# Fitting a nanobody to a HicA family toxin

How do you cover a surface where charged, polar and greasy groups sit side by side without stranding any of them? That was the problem posed by this site on a type II toxin-antitoxin system HicA family toxin from Methanomicrobiales, which spans strands, loops and a helical edge. All structures and outcomes here were computed, and none was checked by experiment.

Target: MRQFRSTLKSMNLLNQMSYESLWGFRGLKLRPVKAEAVIKVLEESGFSFARQKGSHVILQHPDGRSIVIPDHQGEELGRGVLRAIIRQAGLTREEFLTKLLR

Starting nanobody: QVQLVESGGGLVQAGGSLRLSCAASGFTDNIIVTYWYRQAPGKEREWVAAIYSDDGDTRYADSVKGRFTISRDNAKNTVYLQMNSLKPEDTAVYYCNVLVEISPNRFDNYWGQGTQVTVSA

Backbone model:
Amino acid sequence: MRQFRSTLKSMNLLNQMSYESLWGFRGLKLRPVKAEAVIKVLEESGFSFARQKGSHVILQHPDGRSIVIPDHQGEELGRGVLRAIIRQAGLTREEFLTKLLR
Amino acid sequence: QVQLVESGGGLVQAGGSLRLSCAASGFTDNIIVTYWYRQAPGKEREWVAAIYSDDGDTRYADSVKGRFTISRDNAKNTVYLQMNSLKPEDTAVYYCNVLVEISPNRFDNYWGQGTQVTVSA
Repeated sequence: MRQFRSTLKSMNLLNQMSYESLWGFRGLKLRPVKAEAVIKVLEESGFSFARQKGSHVILQHPDGRSIVIPDHQGEELGRGVLRAIIRQAGLTREEFLTKLLR
Repeated sequence: QVQLVESGGGLVQAGGSLRLSCAASGFTDNIIVTYWYRQAPGKEREWVAAIYSDDGDTRYADSVKGRFTISRDNAKNTVYLQMNSLKPEDTAVYYCNVLVEISPNRFDNYWGQGTQVTVSA
């Protein structure tokens, strides 16, 4: 009984984290997020800062990809812009959300 | 129909020069930056140079600074890479790439097919 409960507790913690991640991907839509958070995710994905011109941040990957992030002070990126950025980064929606939530 | 065509590659001796061209057509004045990349056999593609359309700002990889110059002729929609003091390690297929704004706050990259540069010792 104790060994079984301890095993279930350990499984529940890992399973709950996995389940919440999987369920969150299926049950949650992209929400507006601030450019800072998106830039962090892209930097964790191998992009680096190349240049900023006004409100546009350009990130560049060694493999030749580049992405523009509209960084209007205090504003969040809308879902349409986020979908395009995620696609350009070569991430699935789920991969992006996982990196964003860390 | 958008198109990028690189030209000007060839065989040259070490210490020599070449000028590459990247001719762009079909773009509607929506190019943000033009890049040169290169890929040597068996190696990963690497960035070489960039020129920004809005102000003509230029950037270079450390390995080519002082030897290569990127420039733009707006009348011809053409970006050039002047390569001087060429070394055998500059041997690669050279690609141009453009970052474009395809709609408001929507961006994408387009690649040319590449031009071979071979630098003999």

Numbering runs sequentially along each chain, without an antibody scheme. Every replacement was in the binder, and each mutant was built from and compared with the best design so far, the baseline.

## CDR2 and the target's strands

The first mutant combined R59->E in CDR2 with N97->D in CDR3 and was predicted to be by far the weaker binder. R59 had sat near the target's like-charged R51, while N97 grazed the target's G64. Reversing that charge looked sensible on paper, but the mutant had no reliable pose, and neither replacement could be blamed alone.

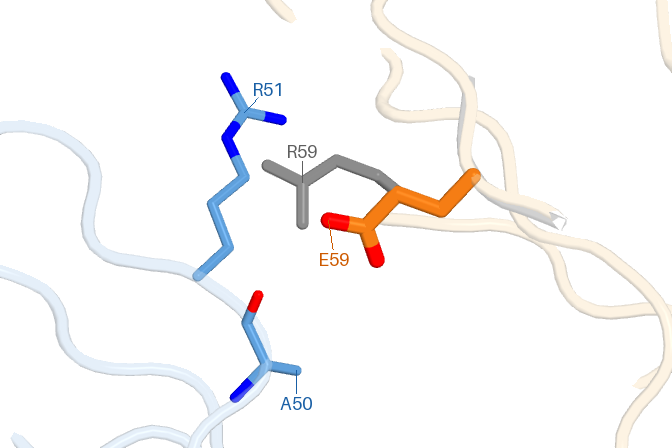
R59->E overlaid on the earlier pose near target A50 and R51, with the old side chain gray, the new one orange and target residues blue. These views use one predicted model apiece and draw its polar contacts as dashes; the text counts only contacts that most of the models share.

N30->S in CDR1 with D57->E in CDR2 was expected to raise affinity, and became the baseline. Position 30 made no lasting contact either way. D57 had only brushed the target's R51, whereas E57 formed a salt bridge with it. Glutamate's extra methylene plausibly supplied the reach, though it was not tested separately.

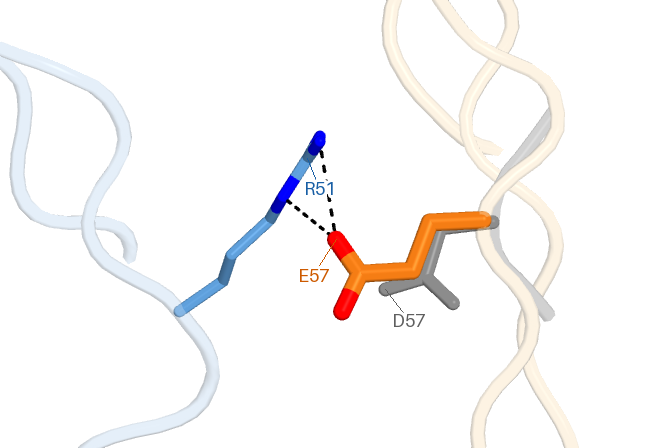
D57->E beside target R51.

D55->E in CDR2 yielded a binder predicted to grip far less firmly. D55 had formed a salt bridge with the target's R51, and the mutant could not be placed with confidence. Since the charge was unchanged, side-chain length or the loop's shape probably mattered here.

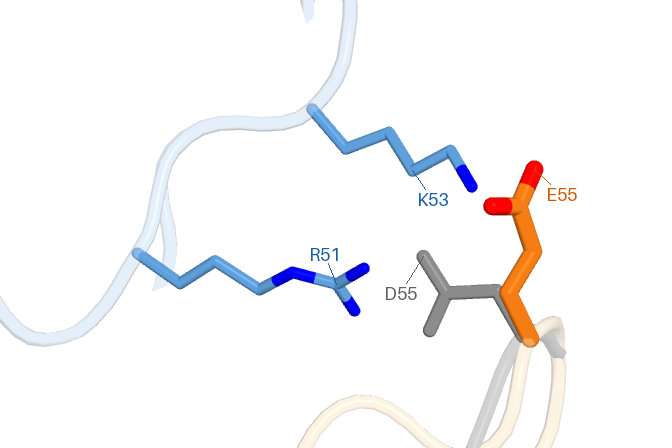
D55->E overlaid on the earlier pose near target R51 and K53.

Following R59->Q and the CDR3 replacement N109->S, modelled binding was much weaker. R59 had hydrogen-bonded to the backbone of the target's A50. N109 had rested against the target's R65 and S66, bonding to the latter's backbone. Shorter side chains may have missed those partners, but there was no dependable pose to inspect.

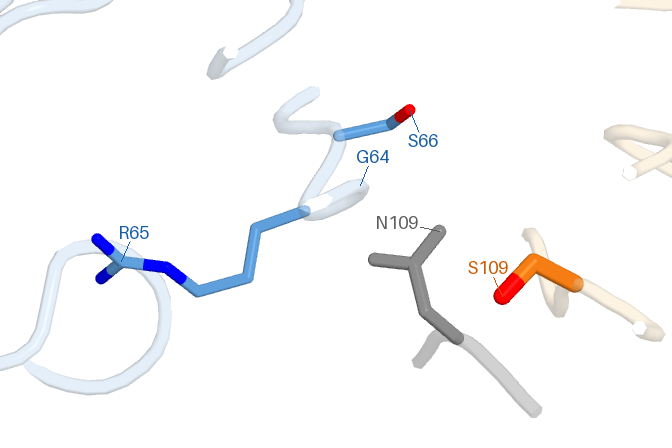
N109->S near target G64, R65 and S66.

The mutant with Y35->G in CDR1 and D54->E in CDR2 was computed to be a far weaker binder. Y35 had lain against the target's Q60 and S66, hydrogen-bonding to S66, and D54 had bridged the target's R51 and K53. Losing the ring or lengthening the acid could each explain why no convincing pose emerged.

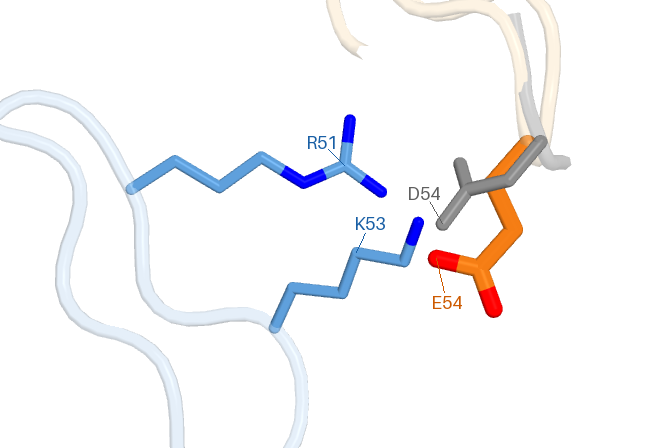
D54->E near target R51 and K53.

F107->V with N109->D, both in CDR3, was expected to lower affinity sharply. F107 had covered the target's V68 and made a backbone hydrogen bond to its Q88. Valine offers less surface, and aspartate lacks the amide donor that N109 could offer the target's S66. The pose was again uncertain, so both explanations remained guesses.

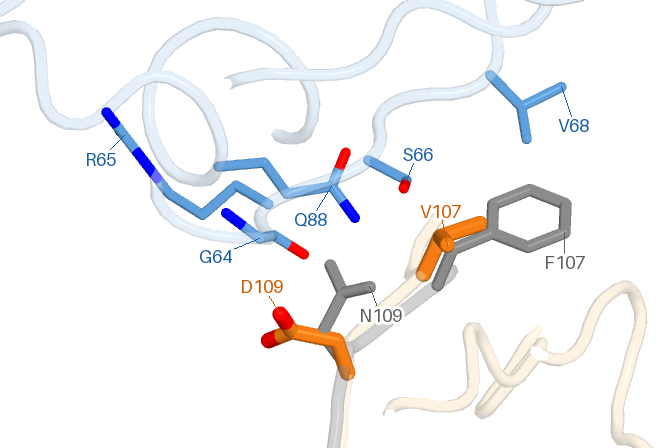
F107->V and N109->D overlaid on the earlier pose near target G64, R65, S66, V68 and Q88.

## CDR3 and the helical edge

P104->R with R106->L in CDR3 gave a firmer predicted grip, and both were kept. Neither original residue had a persistent contact, nor did R104, while L106 just reached the target's A84. Nearby, N105 and F107 gained packing on the target's P70 and H56 respectively, although Y37 and N109 each lost a contact. The loop may have settled better with leucine facing the helix.

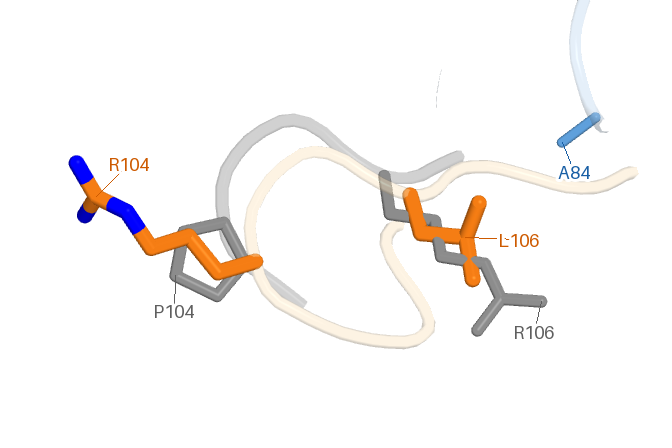
R106->L and P104->R near target A84, with the old binder overlaid on the new pose.

After D54->G and the CDR3 replacement L99->Y, the nanobody was predicted to bind much more weakly. Glycine gave up the salt bridges to the target's R51 and K53. L99 had touched the target's I58 and V68, whereas tyrosine spread over S66, I67, V68 and Q88 and added hydrogen bonds. Those gains apparently could not offset the missing acid, or the bulky ring carried its own cost.

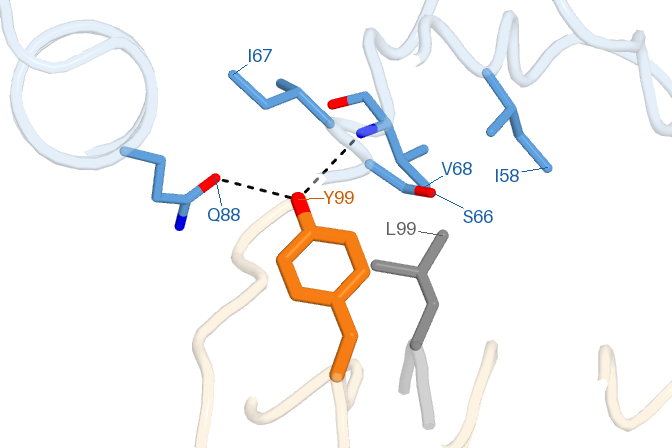
L99->Y among target I58, S66, I67, V68 and Q88.

The N105->D mutant in CDR3 was the stronger binder in the model and became the baseline. N105 had packed on the target's P70 and hydrogen-bonded to its H72. Aspartate kept both contacts, packed against H72 and added a bond to the target's H56. A carboxylate accepts hydrogen bonds well, which likely suited this pair of histidines.

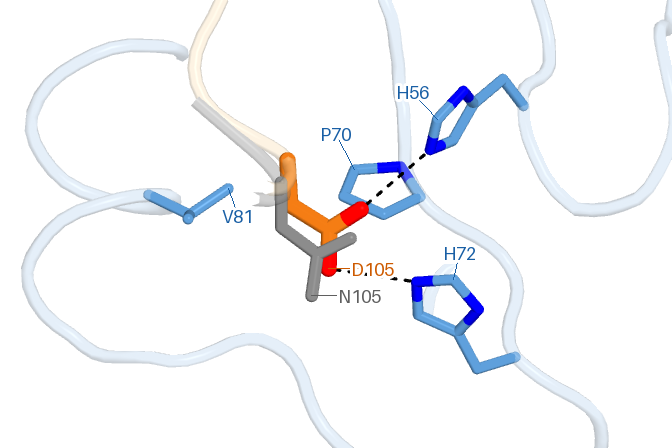
N105->D near target H56, P70, H72 and V81.

## CDR1 and the interface rim

I31->K in CDR1 was expected to leave affinity intact and was not retained. Neither side chain engaged the target consistently, which probably explained the tolerance.

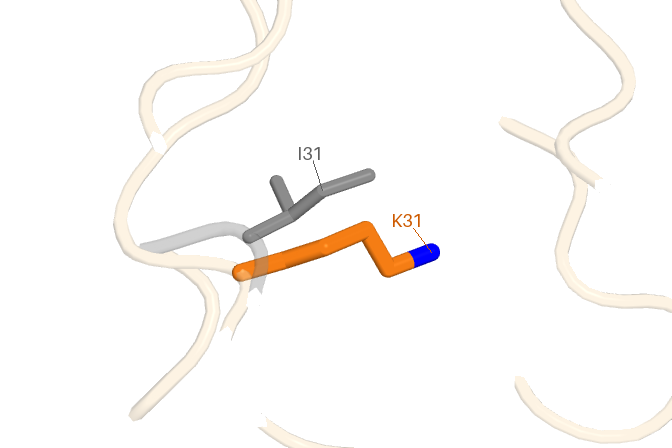
I31->K, with no target residue close enough to draw.

R59->L with N97->R produced a looser predicted grip. Leucine removed the repulsion with the target's R51 but also the bond to its A50 backbone. R97 turned a glancing contact into hydrogen bonds with the target's G64 backbone and S66, while Y35 lost its packing on S66. The new bonds seemingly did not repay the losses.

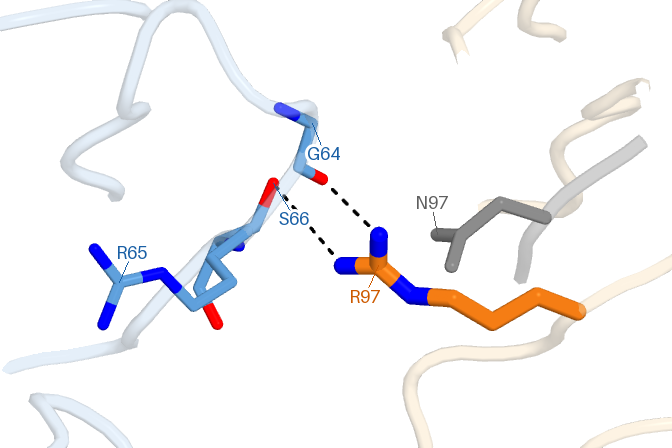
N97->R near target G64, R65 and S66.

Following L106->I, modelled binding was about as strong as before, so leucine stayed. It had skimmed the target's G80, V81 and A84, while isoleucine settled against V81. Either aliphatic shape appeared adequate for this apolar patch.

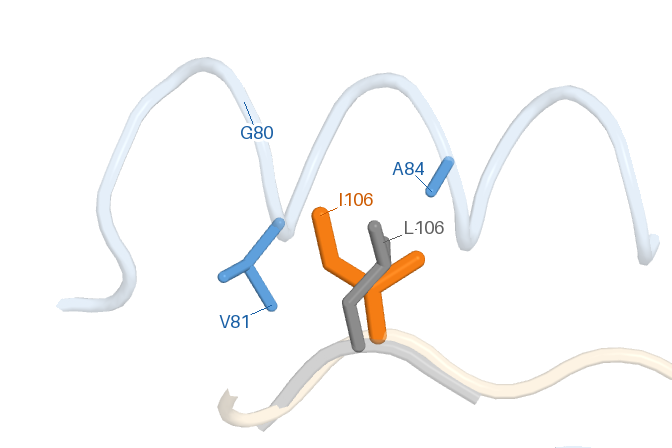
L106->I beside target G80, V81 and A84.

The mutant carrying I32->L in CDR1 and V100->A in CDR3 was predicted to be the stronger binder and took over as baseline. I32 had scarcely reached the target's I58, whereas L32 packed on both I58 and K53. Position 100 stayed out of steady contact, and L99 gained packing on the target's S66. A snugger fit was plausible, but the credit could not be divided.

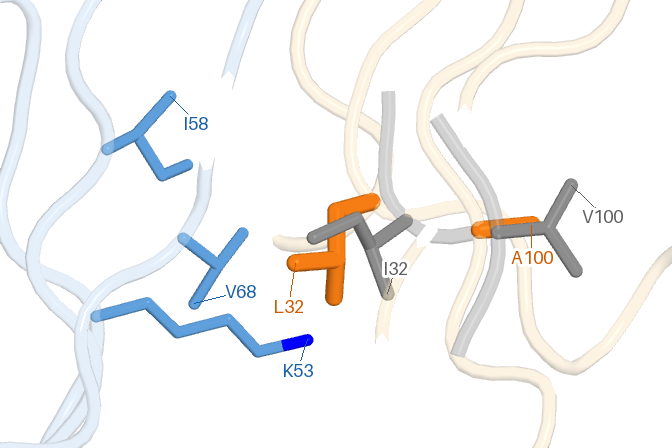
I32->L and V100->A, with target K53, I58 and V68.

L32->S with N97->T was expected to leave affinity about the same and was set aside. Serine only brushed the target's K53 and I58, and threonine dropped N97's faint contacts with its G64 and S66. Other contacts around S66 reshuffled. The result cast doubt on leucine's packing as the source of the previous gain.

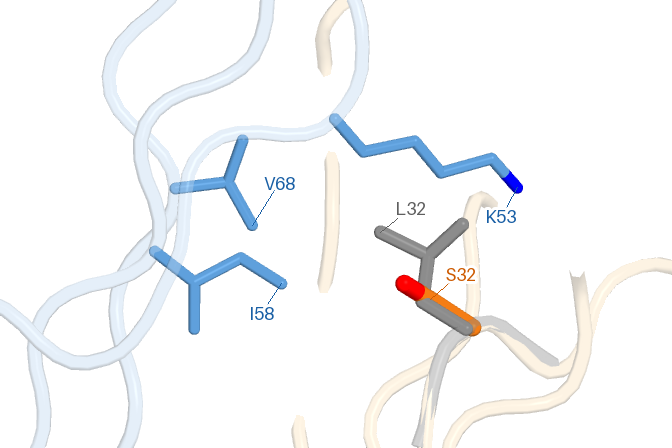
L32->S near target K53, I58 and V68.

## CDR2 and CDR3 on either side of the site

D55->Q with L106->I yielded a binder computed to hold on less firmly. Glutamine lost the salt bridge to the target's R51, while position 106 went from grazing the target's A84 to packing on V81. Because L106->I alone had been neutral on an earlier baseline, losing the aspartate was the likelier cause.

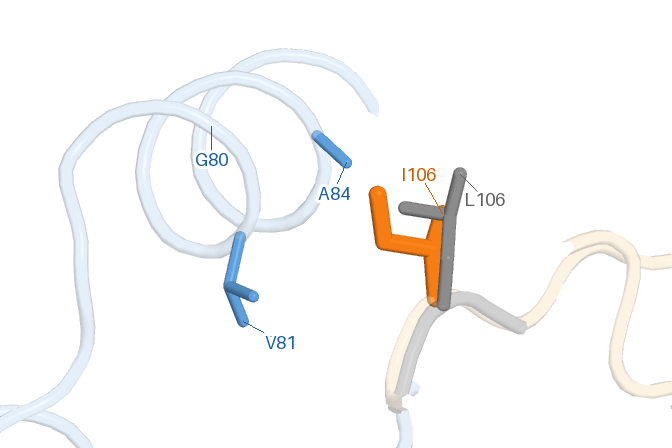
L106->I with target G80, V81 and A84.

Following L32->Q and the CDR2 replacement Y52->D, predicted binding was stronger, and this became the baseline. Q32 traded packing on the target's K53 and I58 for light touches there and on R51 and V68. D52 kept tyrosine's packing on R51 and added a salt bridge. The pose also shifted: framework W47 met the target's D63 and G64, while framework Y37 lost its bonds to Q60 and G64. The charge, the shift or both could have helped.

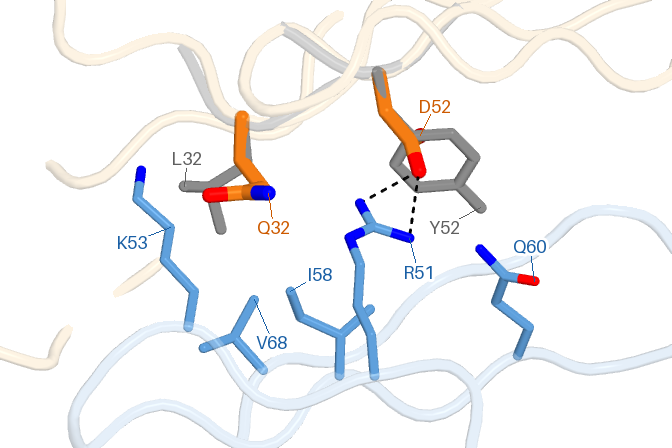
Y52->D and L32->Q near target R51, K53, I58, Q60 and V68, with the old binder overlaid on the new pose.

The L106->E mutant was predicted to be much the weaker binder. Leucine had packed on the target's V81, but glutamate hardly reached A84. The pose moved, and D54 and D55 lost their salt bridges to the target's R51, though D54 gained one to K53. An unpartnered charge beside an apolar patch may have unsettled the whole interface.

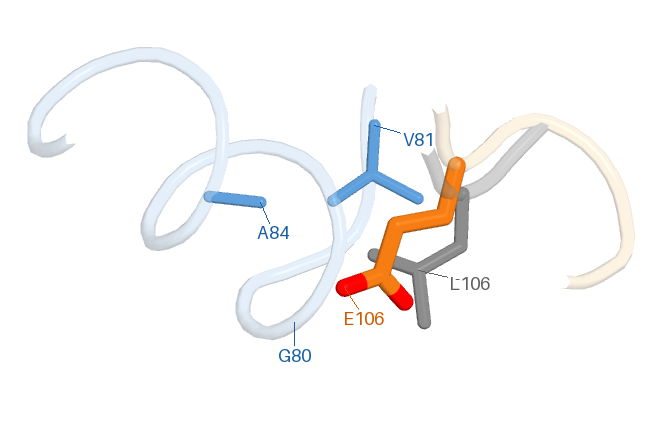
L106->E beside target G80, V81 and A84.

D54->S with D105->T was expected to reduce affinity greatly. D54 had paired with the target's R51 and leaned on its K53, while D105 had bonded to its H56 and H72. Hydroxyls probably substituted poorly for one or both carboxylates, and no trustworthy pose remained.

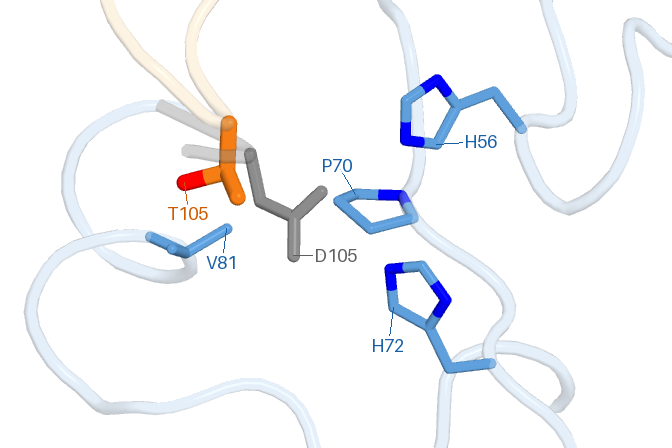
D105->T near target H56, P70, H72 and V81.

D52->S gave a predicted grip about as firm as the baseline's and was not adopted. Serine replaced the packing and salt bridge on the target's R51 with a hydrogen bond. Charge at position 52 thus seemed dispensable, perhaps because other acids already surrounded that arginine.

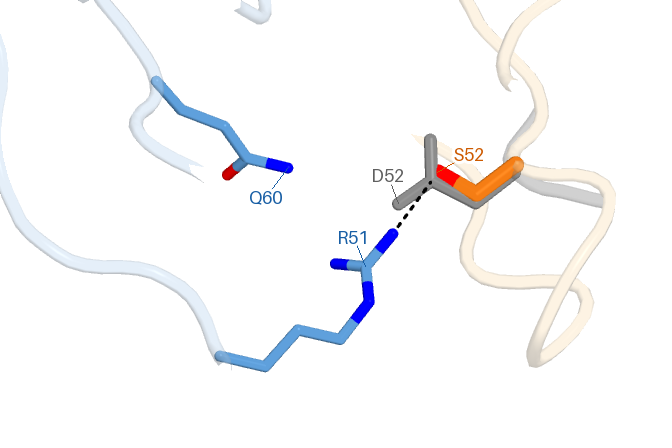
D52->S near target R51 and Q60.

## The whole interface

The best design was the one that introduced L32->Q and Y52->D. Relative to the start it carried N30->S, I32->Q, Y52->D, D57->E, V100->A, P104->R, N105->D and R106->L. It had a confidently modelled interface and was predicted to bind far better.

Final nanobody: QVQLVESGGGLVQAGGSLRLSCAASGFTDSIQVTYWYRQAPGKEREWVAAIDSDDGETRYADSVKGRFTISRDNAKNTVYLQMNSLKPEDTAVYYCNVLAEISRDLFDNYWGQGTQVTVSA

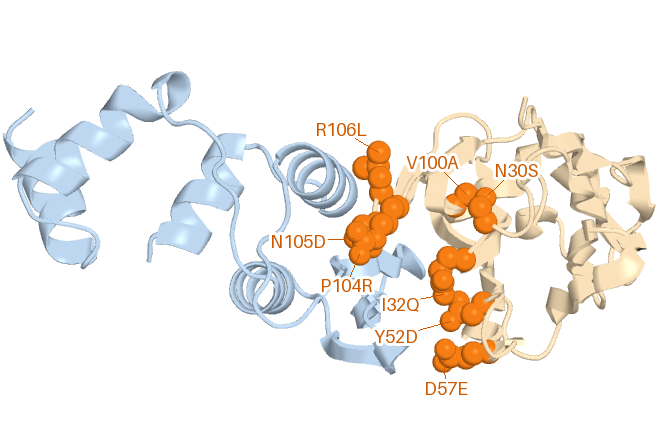
The final complex, with the target pale blue, the binder pale orange and side chains that differ from the start as orange spheres.

The predictions favored an acidic CDR2 around the target's R51: aspartates at 54 and 55, glutamate at 57, and a small polar residue at 52. In CDR3 they favored D105 between the target's histidines, leucine or isoleucine at 106 against its V81, and F107 over its H56 and V68. D108 paired with the target's R87 but was never varied.

Along the target's D63 to S66 stretch, the binder's Y35, W47 and R59 supplied packing and hydrogen bonds. Every mutant that altered Y35, D54, R59, F107 or N109 fared worse, although each carried a second replacement, so the case for keeping them was suggestive only. Binder positions 31 and 32 looked permissive. The clearest things to avoid, according to the predictions, were lengthening D55 and putting an acid at 106.